# Covering a charged, aromatic face of GldH

A strand surface that mixes tyrosines and aliphatic side chains with arginine and lysine poses an awkward chemical problem: a binder must cover the nonpolar patches without stranding the charges between them. The gliding motility-associated lipoprotein GldH from *Echinicola pacifica* presented such a face, bordered by loops, to a 71-residue minibinder.

Target sequence: MISCDQARLVEEYQSFEELSWPAEDTLSFMVPAIPNEGALATLRVKYNEEYDYHNLYLRYILRDSTGSIQTNKLIYLKLFDPKSGKPLGSGYGNSFTVVDTLPSLKATALQNSKMQFIQYMRSNALDGIESLGIKIEKGMN

Starting binder: QSLADLSPAAVRAYYFGQPRGSEPVEEAPEDAEEELSPEEQERLQRRAGFTEEEIEYAARKRARLQRLLAQ

A model of the two together, with the target as the first chain:
Amino acid sequence: MISCDQARLVEEYQSFEELSWPAEDTLSFMVPAIPNEGALATLRVKYNEEYDYHNLYLRYILRDSTGSIQTNKLIYLKLFDPKSGKPLGSGYGNSFTVVDTLPSLKATALQNSKMQFIQYMRSNALDGIESLGIKIEKGMN
Amino acid sequence: QSLADLSPAAVRAYYFGQPRGSEPVEEAPEDAEEELSPEEQERLQRRAGFTEEEIEYAARKRARLQRLLAQ
């Protein structure tokens, strides 16, 4: 496989102030034009032991350059093993990261898309959710 | 599998999260809410023992999502 730096279109992380994701906070990421081969997209969630649940539901919304909804998907993540209590994300130190594969991105001829994420839990704020990130890489088939 | 097929505990975990240390429950399907009308979701919530406040919160969360989608 050729180096990921040559395939990378975007890698961006947004940290939550006070390491807590408020219910009213919609995270938005700009997605560049996707080349003809398409792109692979992953979501990265960084969290710590302050998180009260072992699951996380969030909504992923993909809008094209006109604002039209292309994807509206409920994402279910496991952050802690319900039997052992151990974090399922990888990392060193006090924080862990779970990586989830998003639907692949189709070529876009002209303009940027937008990815939006909201937490879809009942809590007004999710203490212990430190950041969300996306990584978009050119797809190779 | 739909939300309607889940145990009451799993339904509650879908809407409110599953607290760490609690008994494992079955996972909700990825399209769980999209397969049920708001009326069906409310009936399911009542069968799972939700309080009126919890039902209202779930409804407000759905309304917030719809406002976001309409932007």

All structures and changes in binding described here were computed, not measured. Each step was built on and compared with the reference, the best design up to that point.

The starting binder laid its first helix near target Tyr57 and Arg122. A long loop ran past target Asp52, His54 and Tyr76, and the third helix crossed target Ile61 and Tyr120.

## The third helix and its neighbours

The first step was Tyr57→Arg in the binder's third helix, and computed binding went up. The tyrosine had rested against target Arg122 and hydrogen-bonded to its backbone, whereas the arginine only grazed target Arg122 and Asn124. Binder Glu30 picked up target Tyr76, while binder Glu33 let go of target Tyr120. These contacts did not explain the gain. Arg57 was carried forward.

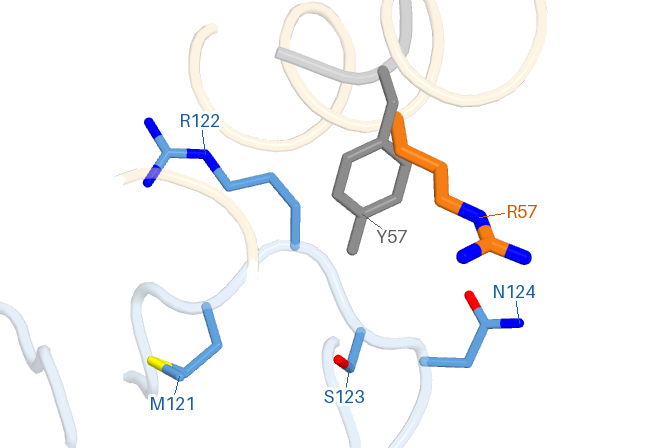
Tyr57→Arg beside target Met121, Arg122 and Asn124, with the old side chain gray, the new one orange and the target blue. The close-ups each come from a single predicted structure, whose polar contacts are dashed; a bond that most other predictions lack is treated as absent in the text.

Gln18→Asn, Lys61→Asn and Leu68→Phe together gave a predicted loss. In the loop, Asn18 kept its main-chain bonds but traded packing on target His54 for a hydrogen bond. On the helix, Asn61 bonded to the backbone of target Arg122, giving up the lysine's hold on target Gln119 and Tyr120, and Phe68 touched target Gln116 instead of Ile118. Any of these could have been responsible, and none was kept.

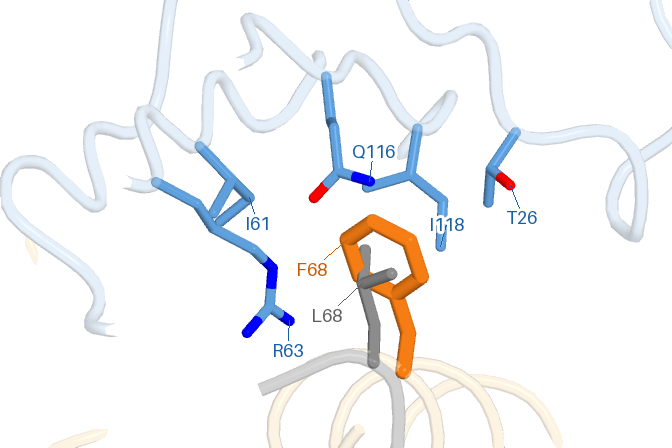
Leu68→Phe among target Thr26, Ile61, Arg63, Gln116 and Ile118.

With Pro29→Ala, Lys61→Gln and Leu65→Phe, predicted affinity was higher. Neither residue at loop position 29 made a lasting contact. Gln61 hydrogen-bonded to the backbones of target Ala23 and Gln119, and Phe65 added target Ile61 to the Arg59 and Tyr120 already covered by leucine. A broad ring plausibly suited this shelf of aliphatic and aromatic carbon, though the credit could not be divided. All three entered the reference.

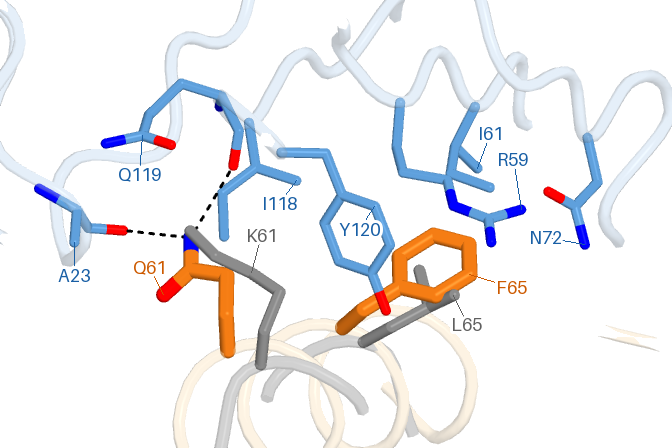
Lys61→Gln and Leu65→Phe near target Ala23, Arg59, Ile61, Gln119 and Tyr120.

## The first helix and the long loop

Computed binding went down after Phe16→Tyr and Glu27→Gly. Tyr16, in the first helix, lay against target Arg122 just as phenylalanine had. Glu27 had formed a salt bridge with target Lys78 and both packed against and hydrogen-bonded to target Tyr76; glycine did none of this. That made position 27 the likelier cause, and the pair was dropped.

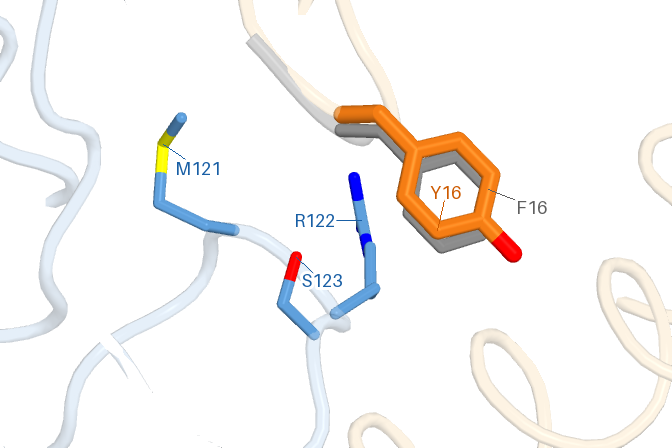
Phe16→Tyr next to target Met121, Arg122 and Ser123.

Phe16→Met, Arg20→His and Arg64→Tyr brought a large predicted loss. Met16 still met target Arg122, and Tyr64 exchanged target Ala23 for Thr26 and Ile118. Binder Arg20 had reached into an acidic, aromatic corner, pairing with target Glu49 and bonding to the backbones of Glu49 and Tyr51. Histidine, shorter and mostly neutral, kept part of that network but lost target Glu49 and Tyr53. The binder also shifted on the target. Weakening the Arg20 anchor was a plausible cause, and the reference stood.

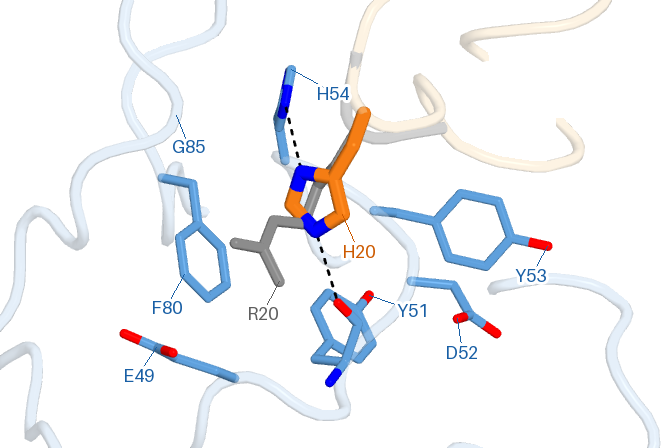
Arg20→His among target Glu49, Tyr51, Asp52, Tyr53, His54 and Phe80.

The next step, Gln18→Ile with Ala28→Val, produced a predicted gain. Ile18 preserved the main-chain bonds to target His54 and Asn55 and extended its packing to Asn55. Val28 made a backbone hydrogen bond to target Tyr57, where alanine had had no stable contact. Further along, binder Ala29 settled on target Tyr76, and binder Asp31 replaced Glu34 as a partner of target Arg59. Beta-branched residues favor extended backbones, so one or both may have helped seat the loop. Both were retained.

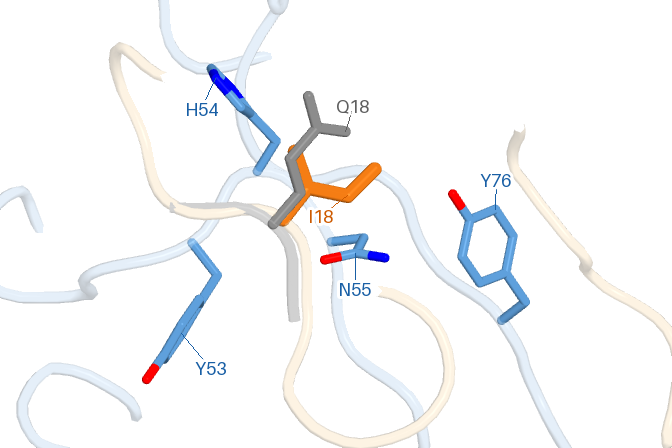
Gln18→Ile with target Tyr53, His54, Asn55 and Tyr76.

## The helix beside target Tyr120

Gln61→Ala left predicted affinity about the same. Alanine lost the hydrogen bonds to target Ala23 and Gln119 but still touched Tyr120 and Arg122, while binder Phe65 and Leu68 gained target Ile118. The glutamine's bonds were apparently dispensable, or were offset by that packing. The reference kept Gln61.

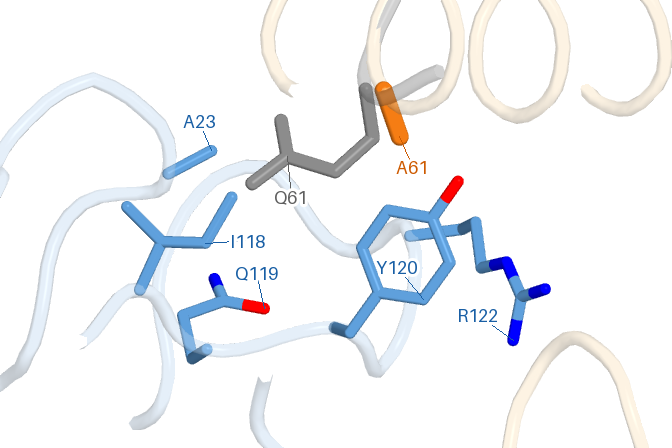
Gln61→Ala near target Ala23, Gln119, Tyr120 and Arg122.

Predicted affinity was lower with Asp31→Ser, Gln61→Asn and Arg64→Lys. Ser31 reduced a salt bridge with target Arg59 to a hydrogen bond, although binder Glu34 resumed pairing there. Asn61 made the same contacts as the tolerated alanine, and Lys64 added hydrogen bonds to target Glu24 and Thr26. Binder Leu68, however, came away from target Ile61 and Gln116. No single cause stood out, and the set was discarded.

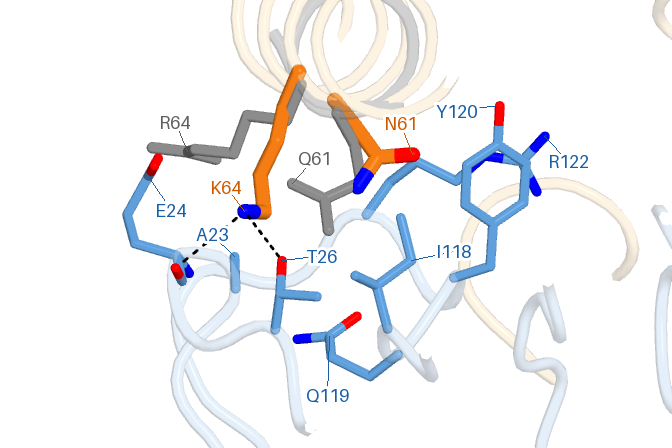
Gln61→Asn and Arg64→Lys facing target Ala23, Glu24, Thr26, Tyr120 and Arg122.

## Across the target's strands

Tyr14→His, Glu27→Leu and Glu33→Asp also sent computed binding down. His14 only brushed target Tyr57 and Arg122, which the tyrosine had engaged. Leu27 gave up target Tyr76 and Lys78. Asp33, one methylene shorter than glutamate, kept its salt bridge to target Arg122 but no longer reached Arg59 or Tyr120. Neighbouring loop contacts loosened too, suggesting that both charge and reach mattered here. The reference was unchanged.

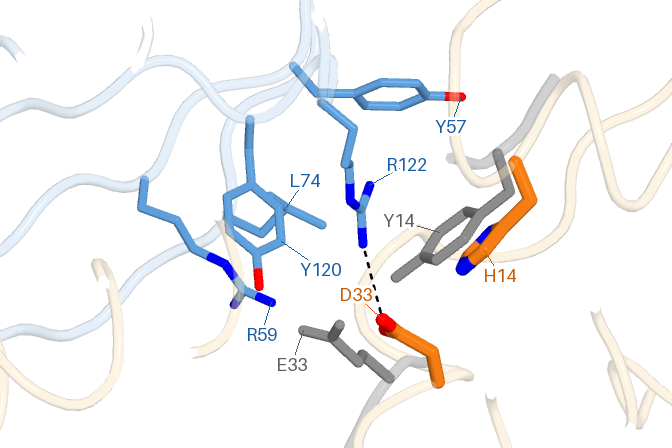
Glu33→Asp and Tyr14→His around target Tyr57, Arg59, Leu74, Tyr120 and Arg122.

For Pro19→Trp, Val28→Ala and Phe65→Val, the predicted loss was large. Trp19 added target Asp52 to the proline's contact with Tyr53, and Ala28 kept the backbone bond to target Tyr57, so that bond did not require valine. Val65 fell short of target Ile61. Poorer coverage there, or a loop less constrained without proline, could have accounted for the result. None of these was adopted.

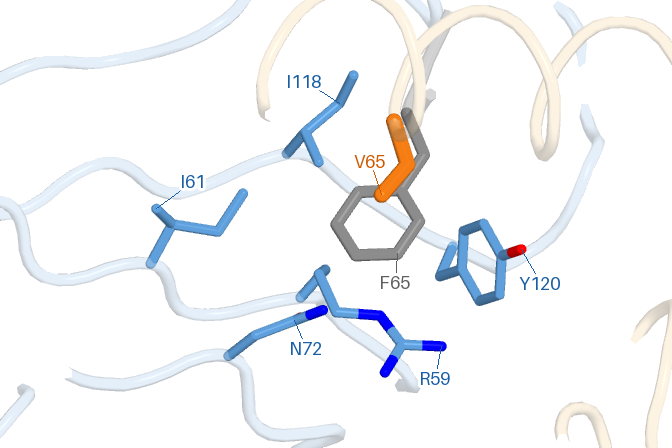
Phe65→Val over target Arg59, Ile61, Ile118 and Tyr120.

Computed binding fell steeply with Gly17→Ile and Ala29→Val. Val29 touched target Tyr76 as alanine had. Ile17 packed against target Tyr53, Asn55, Tyr57 and Met121, a site the glycine had hardly touched. Yet binder Ile18 lost its main-chain bonds to target His54 and Asn55, and binder Tyr14 left target Tyr57. The added bulk probably levered the backbone away, and both substitutions were set aside.

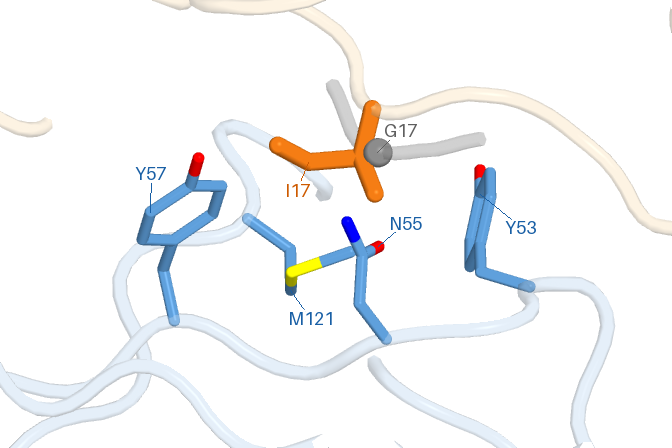
Gly17→Ile among target Tyr53, Asn55, Tyr57 and Met121.

## Along the third helix

Arg57→Trp by itself made predicted affinity much lower. In the current reference, binder Arg57 hydrogen-bonded to the backbone of target Arg122; the tryptophan lay against target Asn124 instead. Binder Gln61 also lost target Ala23. Together with the earlier tyrosine, this suggested that the polar edge suited a flexible side chain better than a rigid ring. Arginine stayed.

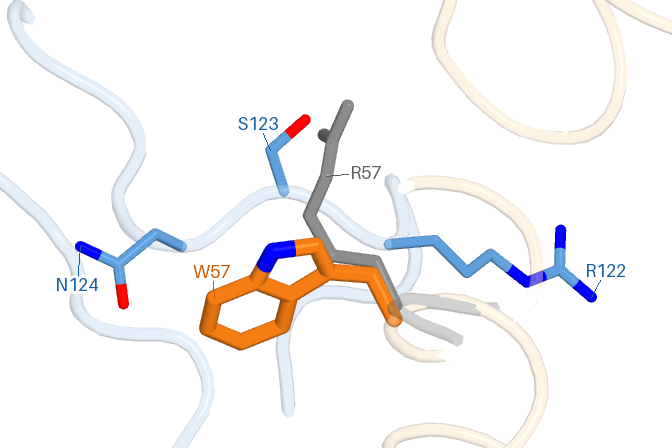
Arg57→Trp beside target Arg122, Ser123 and Asn124.

Gln61→Met made no appreciable difference to computed binding. Methionine covered target Ala23, Tyr120 and Arg122 without the glutamine's hydrogen bonds, again implying that they contributed little on balance. It was not taken up.

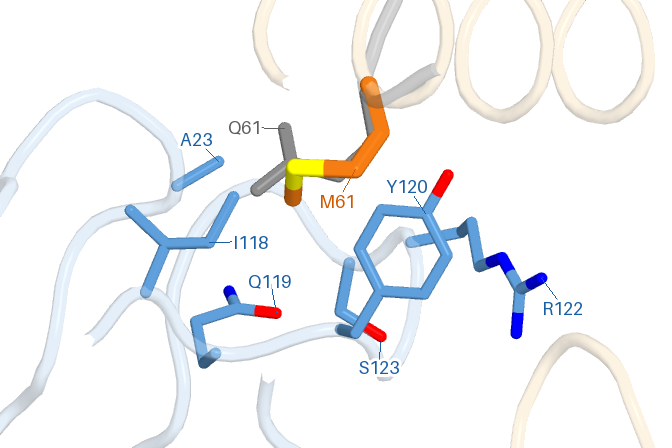
Gln61→Met near target Ala23, Gln119, Tyr120 and Arg122.

Predicted affinity likewise held level with Ala70→Glu at the helix's end. Both side chains were only marginally in contact with target Arg63, and the new carboxylate formed no salt bridge. Ala70 remained.

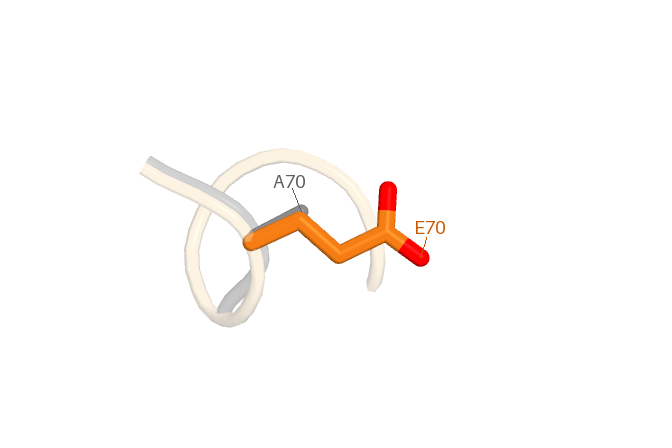
Ala70→Glu, with no target residue close enough to be drawn.

## The loop and helix together

Asp31→Val, Phe65→Ile and Leu68→Phe incurred a large predicted loss. Val31 could not pair with target Arg59, and binder Glu33 lost that bridge too, though Glu34 gained one. Ile65 touched target Ile118 but left Ile61 to the neighbouring helix residues, while Phe68 kept the leucine's contacts and added Ile118. That extra packing apparently did not make up for the disruption around target Arg59. The reference was kept.

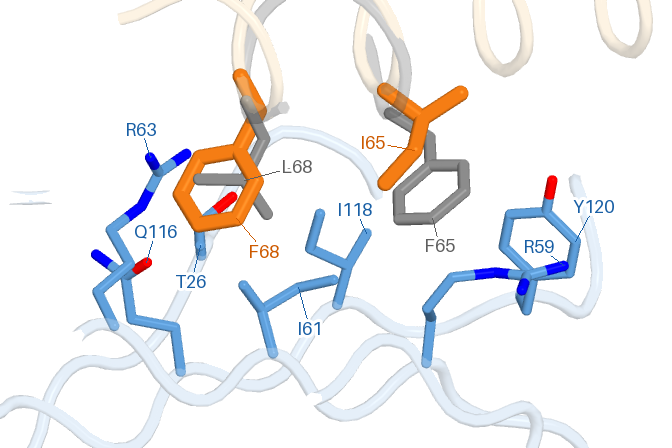
Leu68→Phe and Phe65→Ile across target Thr26, Arg59, Ile61, Ile118 and Tyr120.

With Arg20→Val, Asp31→Tyr and Leu69→Phe, computed binding dropped sharply. The variant could not be placed reliably on the target, so its contacts were unknown. It lacked the charges that had paired with target Glu49 and Arg59, and it enlarged the leucine that had sat against target Ile61 and Ile69. Losing both salt-bridging residues may have been too much, and nothing was carried forward.

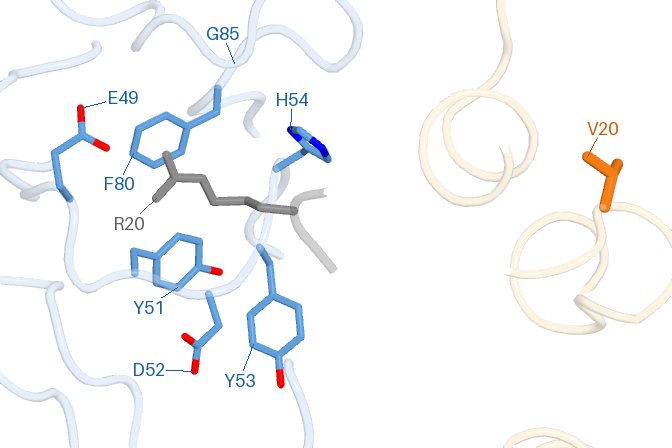
Arg20→Val, with the variant laid onto the earlier design's pose, near target Glu49, Asp52, His54 and Phe80.

Arg57→Trp combined with Phe65→Ile gave a large predicted loss. This time the tryptophan kept the backbone bond to target Arg122 and packed on Met121 and Arg122, so a missing bond alone could not explain its poor showing. Binder Gln61 again lost target Ala23, and Ile65 missed target Ile61. Because tryptophan had been costly by itself, the isoleucine's share was unclear. The pair was rejected.

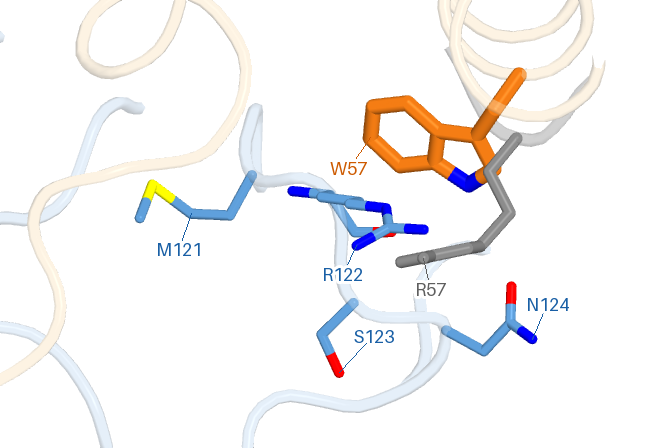
Arg57→Trp against target Met121, Arg122, Ser123 and Asn124.

## The assembled interface

The best design was the reference established at the sixth step, carrying Gln18→Ile, Ala28→Val, Pro29→Ala, Tyr57→Arg, Lys61→Gln and Leu65→Phe. Its predicted affinity was far higher than that of the start, and its interface was modelled with confidence.

Final binder: QSLADLSPAAVRAYYFGIPRGSEPVEEVAEDAEEELSPEEQERLQRRAGFTEEEIERAARQRARFQRLLAQ

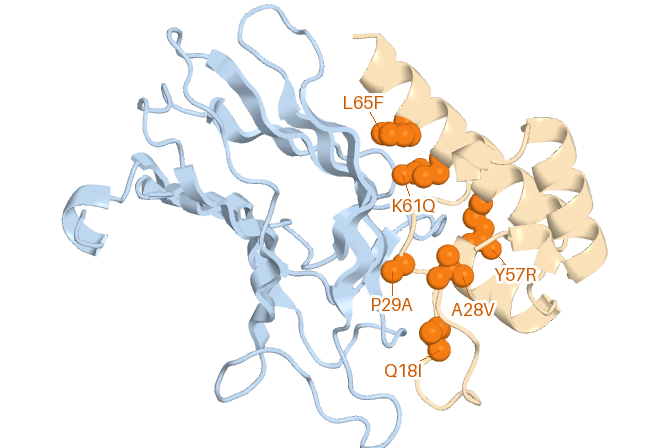
The final complex, with the target pale blue, the binder pale orange and the side chains that differ from the start as orange spheres.

## What the predictions favored

Along the loop, the predictions favored charges matched to the target: binder Arg20 at target Glu49, binder Glu27 at target Lys78, and binder Asp31 and Glu33 around target Arg59. They also favored binder Tyr14 against target Tyr57, and Gly17 followed by Ile18, which let the main chain bond to target His54 and Asn55. On the third helix, binder Phe65, Leu68 and Leu69 supplied nonpolar cover around target Ile61. These preferences rested on combined substitutions, so each was an inference.

Single substitutions gave firmer evidence: binder position 57 favored arginine over tyrosine or tryptophan, position 61 accepted glutamine, alanine or methionine, and position 70 tolerated glutamate. The changes to avoid, by these predictions, were a ring at 57 and, less certainly, bulk at 17, valine or isoleucine at 65, and shortening or neutralizing the loop's salt-bridging side chains.